# A nanobody against a GntR-family regulator: working through the interface

The target is a bacterial regulatory protein of the GntR family, from Bacillota.

Target sequence, numbered from its first residue: MFFIDTLSEVPIYTQICNGIIKEIAEGNLKNGDELPSVRQLAKDFGINPMTVNKAYGILKSENIIEIDRRIGSIVYVRCTKKILKT

Starting nanobody, numbered the same way, straight along the chain: QVQLVESGGGSVQAGGSLRLSCAASGSIDSITATGWYRQAPGKQRELVAAIYRGGNIKYADFVKGRFTISRDNAKNTVYLQMNSLKPEDTAVYYCKASTYSDDGDGDNIKYWGQGTQVTVSS

Co-folded model of the target and the binder:
């Protein structure tokens, strides 16, 4: 799990994106791993759900995560990009 | 929409103590975090300590137990108790607050105080 710094000048949605990418690069998240829903992650960080939605939208557009809407809205890692570990 | 007023700065001898206060007014219910930053001449502004709405606290490494951040919710004031002050602590100290926005863009709005000078003599 990574920390969100609401005092930082880095936008919160950018911090979420970078944090998830870092967890994947470090092997703490793997393809097929489930991520929290938008609402749950927003609750966990104490932030606006719209911020999480924006971050997840970016990660989906980059083919890093996927949203399976067939059985609710389940978010999970589906990274097709090579992420540098160093 | 949030105003921050700092006080408590001044001059002290090395080894001395000061308590900084950051009083918040306005839309204070939206504040998610408050932090103290400092900027010495010729250096970049750096975090000293932060306190978050959930009660989490963060200190810079150079603090090494000398400073304590605390919050008085009844007074809407965040304090920085500075003990064992060193000449290296001489700087302008700034209060910064982050506020939650309900507007859907999802990022917080940041506010700064005007700064208060702390001078530590040998």
């Amino acid at each position: 799990m990574f920390f969100i710094d609401t005092l930082s000048e880095v936008p919160i949605y950018t911090q979420i994106c970078n944090g998830i990418i870092k967890e994947i690069a470090e092997g703490n998240l793997k393809n097929g791993d489930e991520l929290p829903s938008v609402r749950q992650l927003a609750k966990d960080f104490g932030i606006n759900p719209m911020t999480v939605n924006k971050a997840y939208g970016i990660l989906k557009s980059e083919n890093i995560i996927e949203i399976d809407r067939r059985i609710g809205s389940i978010v999970y890692v589906r990274c097709t990009k090579k992420i540098l570990k160093t | 929409q949030v105003q921050l007023v700092e006080s408590g700065g001044g001059s002290v001898q090395a080894g001395g103590s000061l308590r900084l206060s950051c009083a918040a007014s306005g839309s204070i219910d939206s504040i998610t975090a408050t932090g103290w930053y400092r900027q010495a001449p010729g250096k970049q502004r750096e975090l000293v300590a932060a306190i978050y709405r959930g009660g989490n606290i963060k200190y810079a490494d150079f603090v090494k137990g000398r400073f304590t951040i605390s919050r008085d919710n009844a007074k809407n004031t965040v304090y920085l108790q500075m003990n064992s002050l060193k000449p290296e602590d001489t700087a302008v100290y700034y209060c910064k607050a982050s506020t939650y926005s309900d507007d859907g863009d999802g990022d917080n709005i940041k506010y700064w105080g005007q700064g208060t000078q702390v001078t530590v003599s040998s």

Structures and outcomes here are computed, not measured: each effect on binding is a prediction, made by scoring modelled interfaces.

## CDR1 and CDR2 near Phe45 and Gly46

Round 1 makes the swaps Thr32Val/Arg53Leu in the starting design, the first template; residue 32 is in CDR1 and residue 53 in CDR2. The pair is predicted to strengthen binding, so both swaps are carried forward. In the starting design, the binder's Thr32 hydrogen-bonds to the target's Thr6, while Arg53 holds no steady contact. Afterwards Val32 rests against the target's Gly46 and Leu53 against its Phe45. The binder's Asp107 also gains contact with Ile12. A likely reason is that apolar side chains suit this patch, Phe45 above all, better than a polar or charged one. The swaps arrive together, so their shares can't be separated.

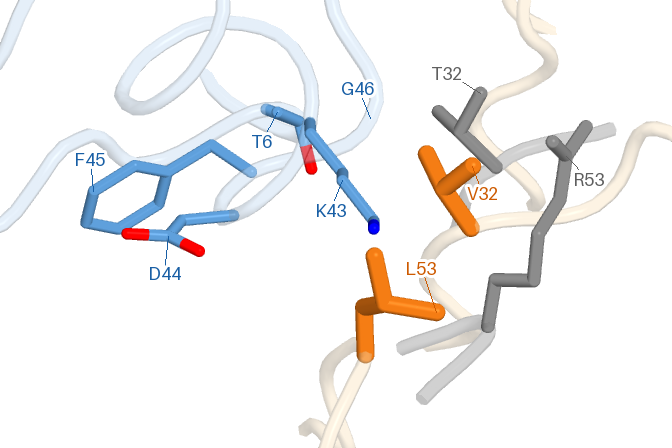
Close-up of Thr32Val/Arg53Leu with target residues Thr6, Lys43, Asp44, Phe45 and Gly46; the old side chains are gray, the new ones orange and the target's residues blue. In every panel, a dashed line is a polar contact in that particular model; the text follows the consensus of the predictions, so the two can differ.

## CDR2 at Phe3, CDR3 at Met50 and Ile12

Round 2 makes the swaps Asn56Arg/Asp105Pro, one in CDR2 and one in CDR3. The new version ranks better than the template and replaces it. Neither old residue has a steady contact with the target. Arg56 now lies against the target's Phe3, and Pro105 sits on Met50 while its backbone hydrogen-bonds to Thr51. Next door, the backbone of the binder's Gly104 picks up a hydrogen bond to Asn48. Trading a charged aspartate for an apolar proline plausibly suits Met50, though Arg56 may contribute too.

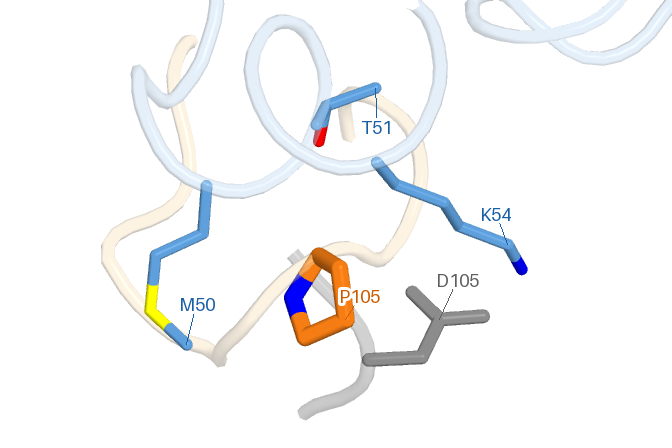
Close-up of Asp105Pro, with the old binder laid onto the new pose, beside target residues Met50, Thr51 and Lys54.

Round 3 makes the swaps Arg56Val/Asp107Leu, again pairing CDR2 with CDR3. Predicted binding is far weaker, and the template stays as it was. Val56 still touches the target's Phe3, so little changes there. At 107 the loss is complete: Asp107 touches Pro11 and Ile12 and its side chain hydrogen-bonds to the backbone of Ile12, whereas Leu107 has no steady contact. Leucine can't form that side-chain hydrogen bond, which probably matters. The disturbance also spreads, as Val32 leaves Gly46 for Thr6, Leu53 leaves Phe45, and Pro105 loses its backbone bond to Thr51. The contacts point to residue 107, but the pair doesn't prove it.

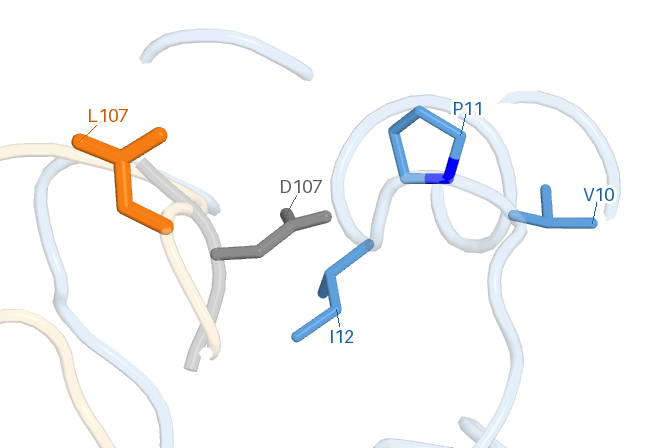
Close-up of Asp107Leu with target residues Val10, Pro11 and Ile12.

## The CDR3 stretch from Ser98 to residue 101, and Arg or Gly at 54

Round 4 makes the swaps Ser98Arg/Tyr100Thr, both in CDR3. The variant ranks far lower than the template, which is kept. In the template, the side chain of Ser98 hydrogen-bonds to the backbone of the target's Thr6 and nestles against Thr6 and Leu7, while Tyr100 covers Ile47 and Asn48. For the variant, the modelling settles on no reliable arrangement, so there are no new contacts to read. Arginine is much larger than serine and carries a charge, which may be too much for a spot where serine sits so close. Threonine also gives up the aromatic ring, and this round can't say which swap does the harm.

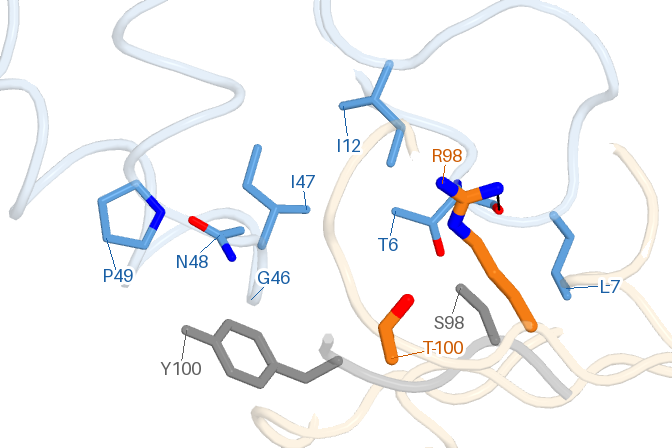
Close-up of Ser98Arg/Tyr100Thr with target residues Thr6, Leu7, Ile12, Gly46, Ile47, Asn48 and Pro49.

Round 5 makes the swaps Gly54Arg/Ser101Asn, in CDR2 and CDR3. Together they are expected to enhance affinity, and both enter the template. Gly54 has no steady contact, but the side chain of Arg54 hydrogen-bonds to the backbone of the target's Asp44. At 101 the contact is the same before and after: the binder's backbone bonds to Asn48, whichever side chain is present. Asn108 of the binder also gains contact with Thr6. The clearest new contact belongs to Arg54, whose long polar side chain can reach where glycine has none, but Asn101 can't be ruled out as a contributor.

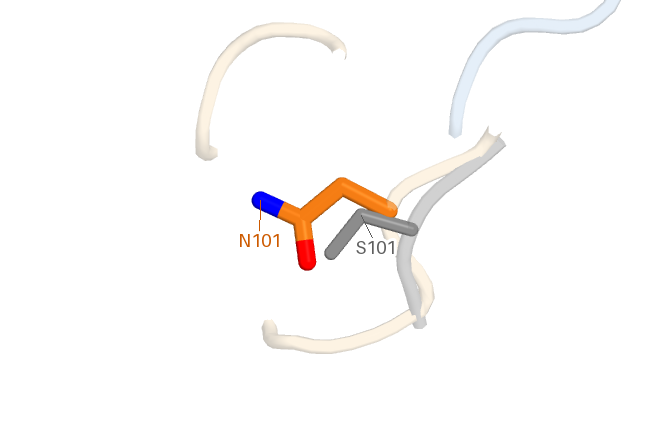
Close-up of Ser101Asn, where no target residue is close enough to be drawn.

## CDR2 from Phe3 to Phe45

Round 6 makes the swaps Tyr52Leu/Arg54Leu, both in CDR2. The result is predicted to weaken binding by a large margin, so the template is unchanged. Tyr52 lies across the target's Phe3, Asp5 and Leu7 and hydrogen-bonds to Asp5; Arg54 holds the backbone of Asp44. With two leucines the model finds no dependable pose. Leucine can offer neither side-chain hydrogen bond, and it lacks tyrosine's aromatic ring. That fits the drop, though it doesn't show which position matters more.

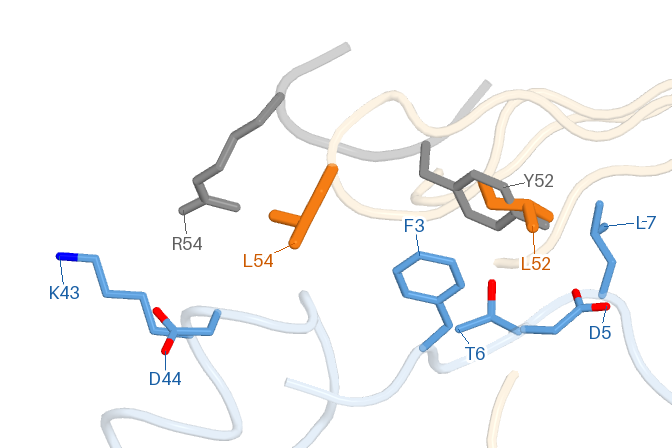
Close-up of Tyr52Leu/Arg54Leu with target residues Phe3, Asp5, Thr6, Leu7, Lys43 and Asp44.

Round 7 makes the swaps Leu53Gln/Gly104Glu, in CDR2 and CDR3. It ranks far worse, and the template carries on. Leu53 sits on the target's Phe45, while Gln53 only grazes Gly46. Gly104 loses its backbone hydrogen bond to Asn48 once it becomes glutamate. Val32 and Asp107 of the binder let go of Gly46 and Ile12, and Pro105 drops its bond to Thr51; one new backbone bond, from Gly106 to Ile12, doesn't make up for this. Polar glutamine is probably a poorer partner for Phe45 than leucine, but the change at 104 may be just as costly.

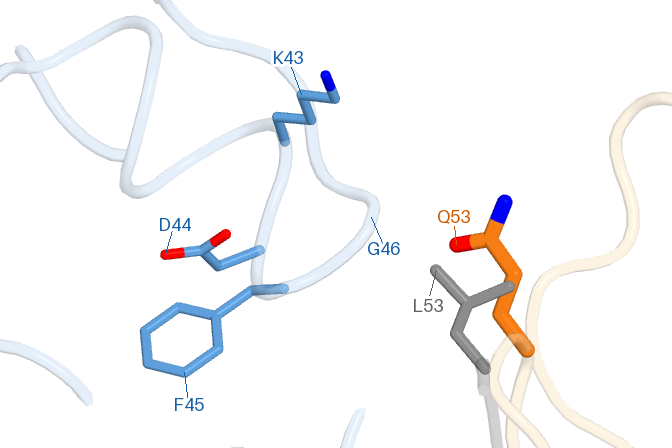
Close-up of Leu53Gln with target residues Lys43, Asp44, Phe45 and Gly46.

## CDR3 at Pro11 and Ile12, and its flank at Ser8

Round 8 makes the swaps Asn101Val/Asp107Tyr, both in CDR3. Affinity is expected to be greatly reduced, and neither swap is kept. Val101 no longer makes the backbone hydrogen bond to the target's Asn48. Tyr107 still touches Pro11 but loses Ile12, including the bond to its backbone. Asp102 gains a hydrogen bond to Asn48, yet Val32, Leu53 and Pro105 leave Gly46, Phe45 and Met50. A bulky aromatic ring seems a poor stand-in for a small, charged aspartate at 107, with the caveat that 101 changes as well.

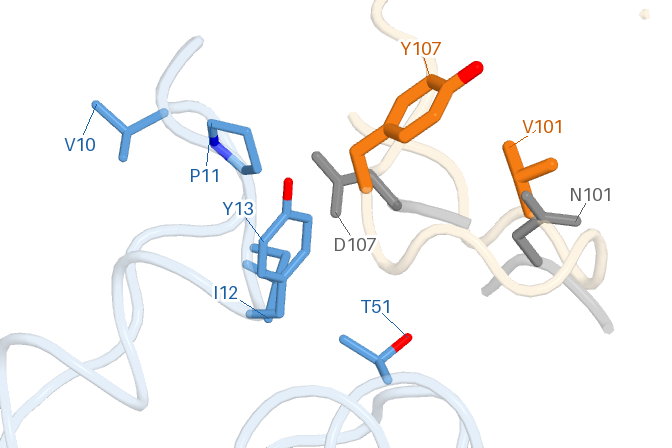
Close-up of Asn101Val/Asp107Tyr with target residues Val10, Pro11, Ile12, Tyr13 and Thr51.

Round 9 makes the swaps Tyr52Gln/Lys110Leu, one in CDR2 and one at the end of CDR3. Predicted binding is much weaker than the template's, which remains in place. Gln52 keeps the target's Phe3 and hydrogen-bonds to Asp5 and Thr6, but no longer covers Leu7. Lys110 gives up its side-chain bond to the backbone of Ser8, and Leu110 leans on Leu7 and Glu9 instead. Elsewhere, Val32 and Leu53 lose Gly46 and Phe45, and the backbone of Asn101 loses Asn48. Glutamine's extra hydrogen bonds evidently don't compensate, perhaps because it has no aromatic ring to lay on the apolar residues.

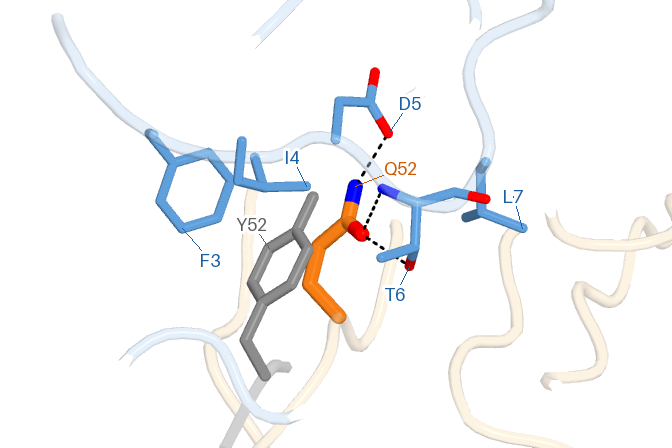
Close-up of Tyr52Gln with target residues Phe3, Ile4, Asp5, Thr6 and Leu7.

Round 10 makes the swaps Ser98Leu/Lys110Ile, both in CDR3. The pair ranks far below the template, and the template stands. Ser98 and Lys110 each use a side chain to hydrogen-bond to the target's backbone, at Thr6 and Ser8 respectively. Leucine and isoleucine can do neither, a likely part of the problem. The model gives no trustworthy pose, so the fate of the neighboring contacts is unknown.

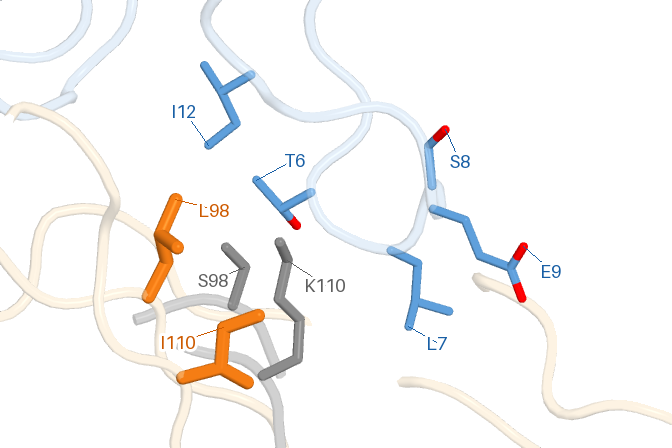
Close-up of Ser98Leu/Lys110Ile with target residues Thr6, Leu7, Ser8, Glu9 and Ile12.

## CDR1 position 32 and the middle of CDR3

Round 11 makes the swaps Val32Leu/Asp102Ser, in CDR1 and CDR3. This is predicted to weaken binding strongly, and the template is retained. Leu32 makes only glancing contact with the target's Thr6 and Gly46, where Val32 sits firmly on Gly46. At 102 both aspartate and serine merely brush Asn48. Further off, Leu53 loses Phe45, Asp107 loses its packing on Ile12, and Pro105 loses its backbone bond to Thr51. Leucine is only slightly larger than valine, and the contacts don't fully explain so large a fall.

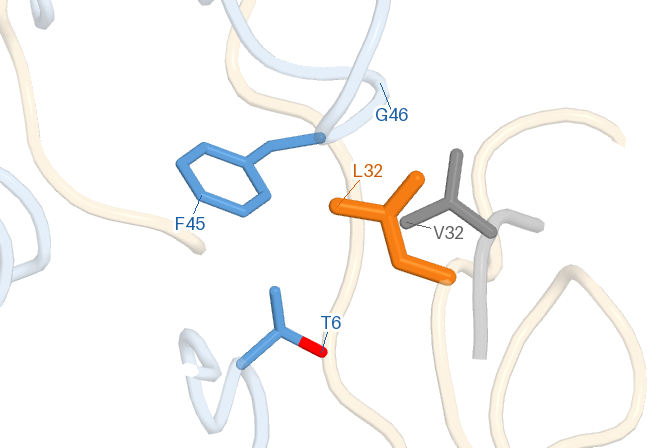
Close-up of Val32Leu with target residues Thr6, Phe45 and Gly46.

Round 12 makes the swaps Ser98Asn/Pro105Gly, both in CDR3. The variant ranks far worse, leaving the template as it was. Ser98 is still the residue bonded to the backbone of the target's Thr6, and Pro105 covers Met50 and Lys54 while its backbone bonds to Thr51. No convincing pose emerges for the variant. Asparagine is polar like serine but larger, and glycine has no side chain to cover Met50; either could be at fault.

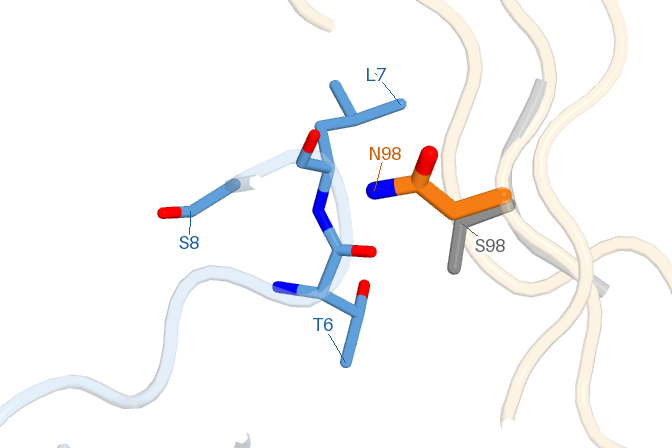
Close-up of Ser98Asn, with the variant laid onto the earlier design's pose, beside target residues Thr6, Leu7 and Ser8.

Round 13 makes the swaps Val32Gln/Asp107Gly, in CDR1 and CDR3. Predicted binding falls far below the template's, so neither swap is adopted. Gln32 does find a partner, its side chain bonding to the backbone of the target's Gly46. Gly107, however, holds nothing at Pro11 or Ile12. Leu53, Pro105 and Asn108 also lose their contacts with Phe45, Thr51 and Thr6. Glycine has no side chain to replace aspartate's hydrogen bond, a plausible cause of much of the loss.

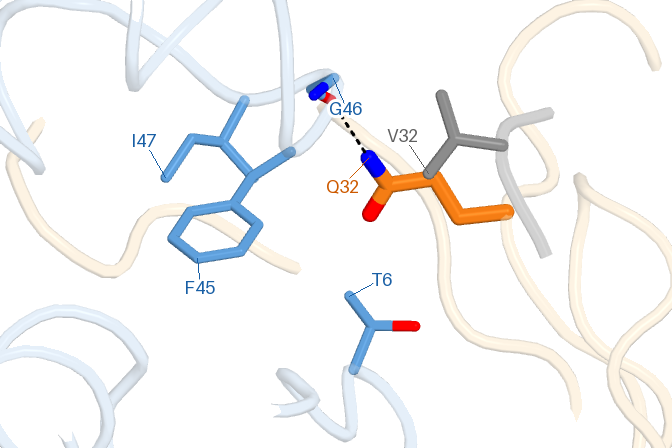
Close-up of Val32Gln with target residues Thr6, Phe45, Gly46 and Ile47.

Round 14 makes the swaps Val32Pro/Asp107Pro, in the same two loops. The variant ranks far lower, and the template persists. The contacts at stake are Val32 on the target's Gly46 and Asp107 on Pro11 and Ile12. The model offers no pose firm enough to show what replaces them. Proline is rigid and can't supply the side-chain hydrogen bond of Asp107, which may explain part of the result.

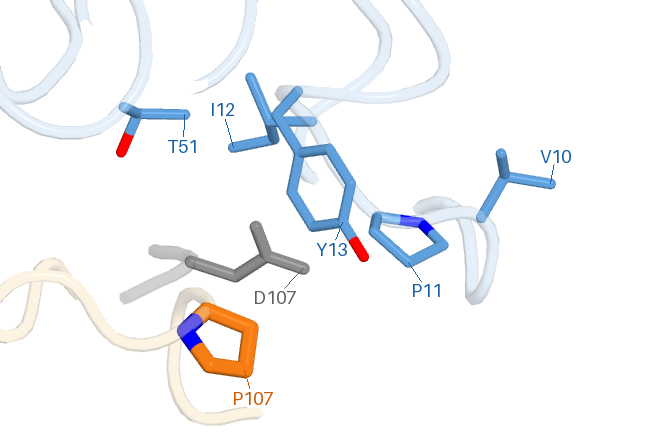
Close-up of Asp107Pro with target residues Val10, Pro11, Ile12, Tyr13 and Thr51.

## CDR3 from Tyr100 to Lys110, with CDR1 and CDR2 alongside

Round 15 makes the swaps Asn101Gly/Lys110Arg, both in CDR3. Affinity is expected to drop sharply, and the template is kept. Arg110 keeps the positive charge and the bond to the backbone of the target's Ser8, and adds one to the backbone of Thr6. Gly101, in contrast, loses the backbone bond to Asn48. Val32, Leu53 and Pro105 lose Gly46, Phe45 and Thr51 as well. Glycine's flexibility may loosen the loop at 101, but the arginine isn't cleared either.

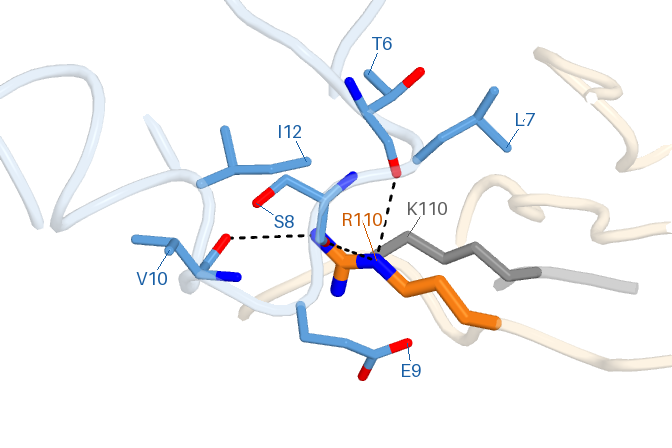
Close-up of Lys110Arg with target residues Thr6, Leu7, Ser8, Glu9, Val10 and Ile12.

Round 16 makes the swaps Val32Asn/Tyr100Thr, in CDR1 and CDR3. The pair ranks worse than the template, plainly but not drastically, and isn't carried forward. Asn32 hydrogen-bonds to the target's Thr6 and to the backbone of Gly46. Thr100 bonds to the backbone of Gly46 and touches Ile47, but gives up Asn48, and Asp107 loses its packing on Ile12. The added hydrogen bonds don't offset the change, perhaps because threonine covers less surface than tyrosine's ring.

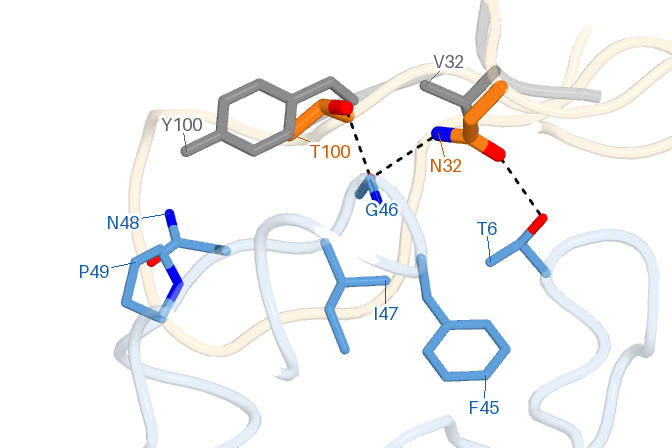
Close-up of Val32Asn/Tyr100Thr with target residues Thr6, Phe45, Gly46, Ile47, Asn48 and Pro49.

Round 17 makes the swaps Ala50Val/Asp102Leu, in CDR2 and CDR3. Binding is predicted to be far weaker, and the template is unchanged. Val50 presses on the target's Leu7, which Ala50 only skims, while residue 102 brushes Asn48 as before. Around them, Ala33 loses Leu7, and Tyr52 trades its contacts with Asp5 for bonds to the backbone of Ile4 and Thr6. The larger valine may push its neighbors out of place, though Leu102 could also play a part.

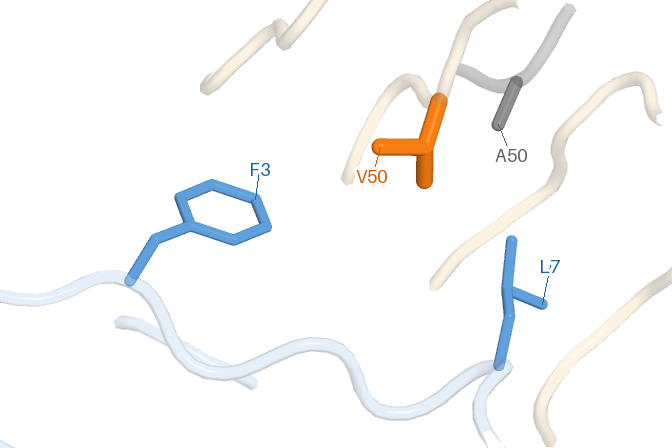
Close-up of Ala50Val with target residues Phe3 and Leu7.

## The finished design

The best design overall is the template from round 5. It carries Thr32Val, Arg53Leu, Gly54Arg, Asn56Arg, Ser101Asn and Asp105Pro, and its predicted binding is far stronger than the starting design's.

Final nanobody: QVQLVESGGGSVQAGGSLRLSCAASGSIDSIVATGWYRQAPGKQRELVAAIYLRGRIKYADFVKGRFTISRDNAKNTVYLQMNSLKPEDTAVYYCKASTYNDDGPGDNIKYWGQGTQVTVSS

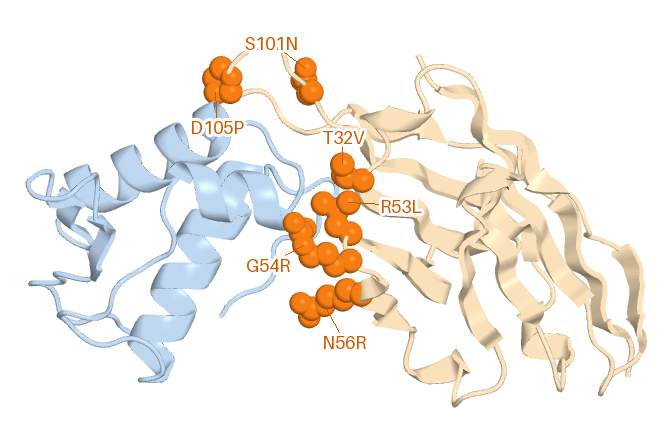
The whole final complex, with the target in pale blue, the binder in pale orange and the side chains that differ from the start as orange spheres.

## What this target wants from a binder

The predictions favor a CDR3 that keeps small, polar Ser98 against Thr6 and Leu7, and Asp107 against Pro11 and Ile12. Arginine, leucine and asparagine at 98 all sit in variants with no reliable pose, and leucine, tyrosine, glycine and proline at 107 all accompany large losses. Every one of those swaps had a partner, but the pattern holds as the partners change.

Near Phe45 and Gly46, the predictions favor modest apolar side chains: valine at 32 and leucine at 53. Position 32 is touchy, since leucine, glutamine, proline and asparagine all rank lower there, again in pairs. Tyrosine suits 52, where it meets Phe3, Asp5 and Leu7; neither leucine nor glutamine replaces it well. Tyr100 over Ile47 and Asn48 also looks worth keeping. Arginine is favored at 54, to reach the backbone of Asp44, while position 56 stays open because arginine and valine both touch Phe3.

At 101, what seems to count is the backbone bond to Asn48, which survives with serine or asparagine and disappears with valine or glycine. Proline at 105 suits Met50 better than aspartate appears to, and Gly104 is best left alone. Lys110 is the safest choice beside Ser8, though arginine was never tried there by itself. Lys96, which forms a salt bridge with Glu9, was never changed, so its importance is only inferred.

The main things to avoid are bulk at 98, losing the aspartate at 107, and assuming that a new hydrogen bond pays for lost packing. Testing the paired swaps singly would settle most of the remaining doubt.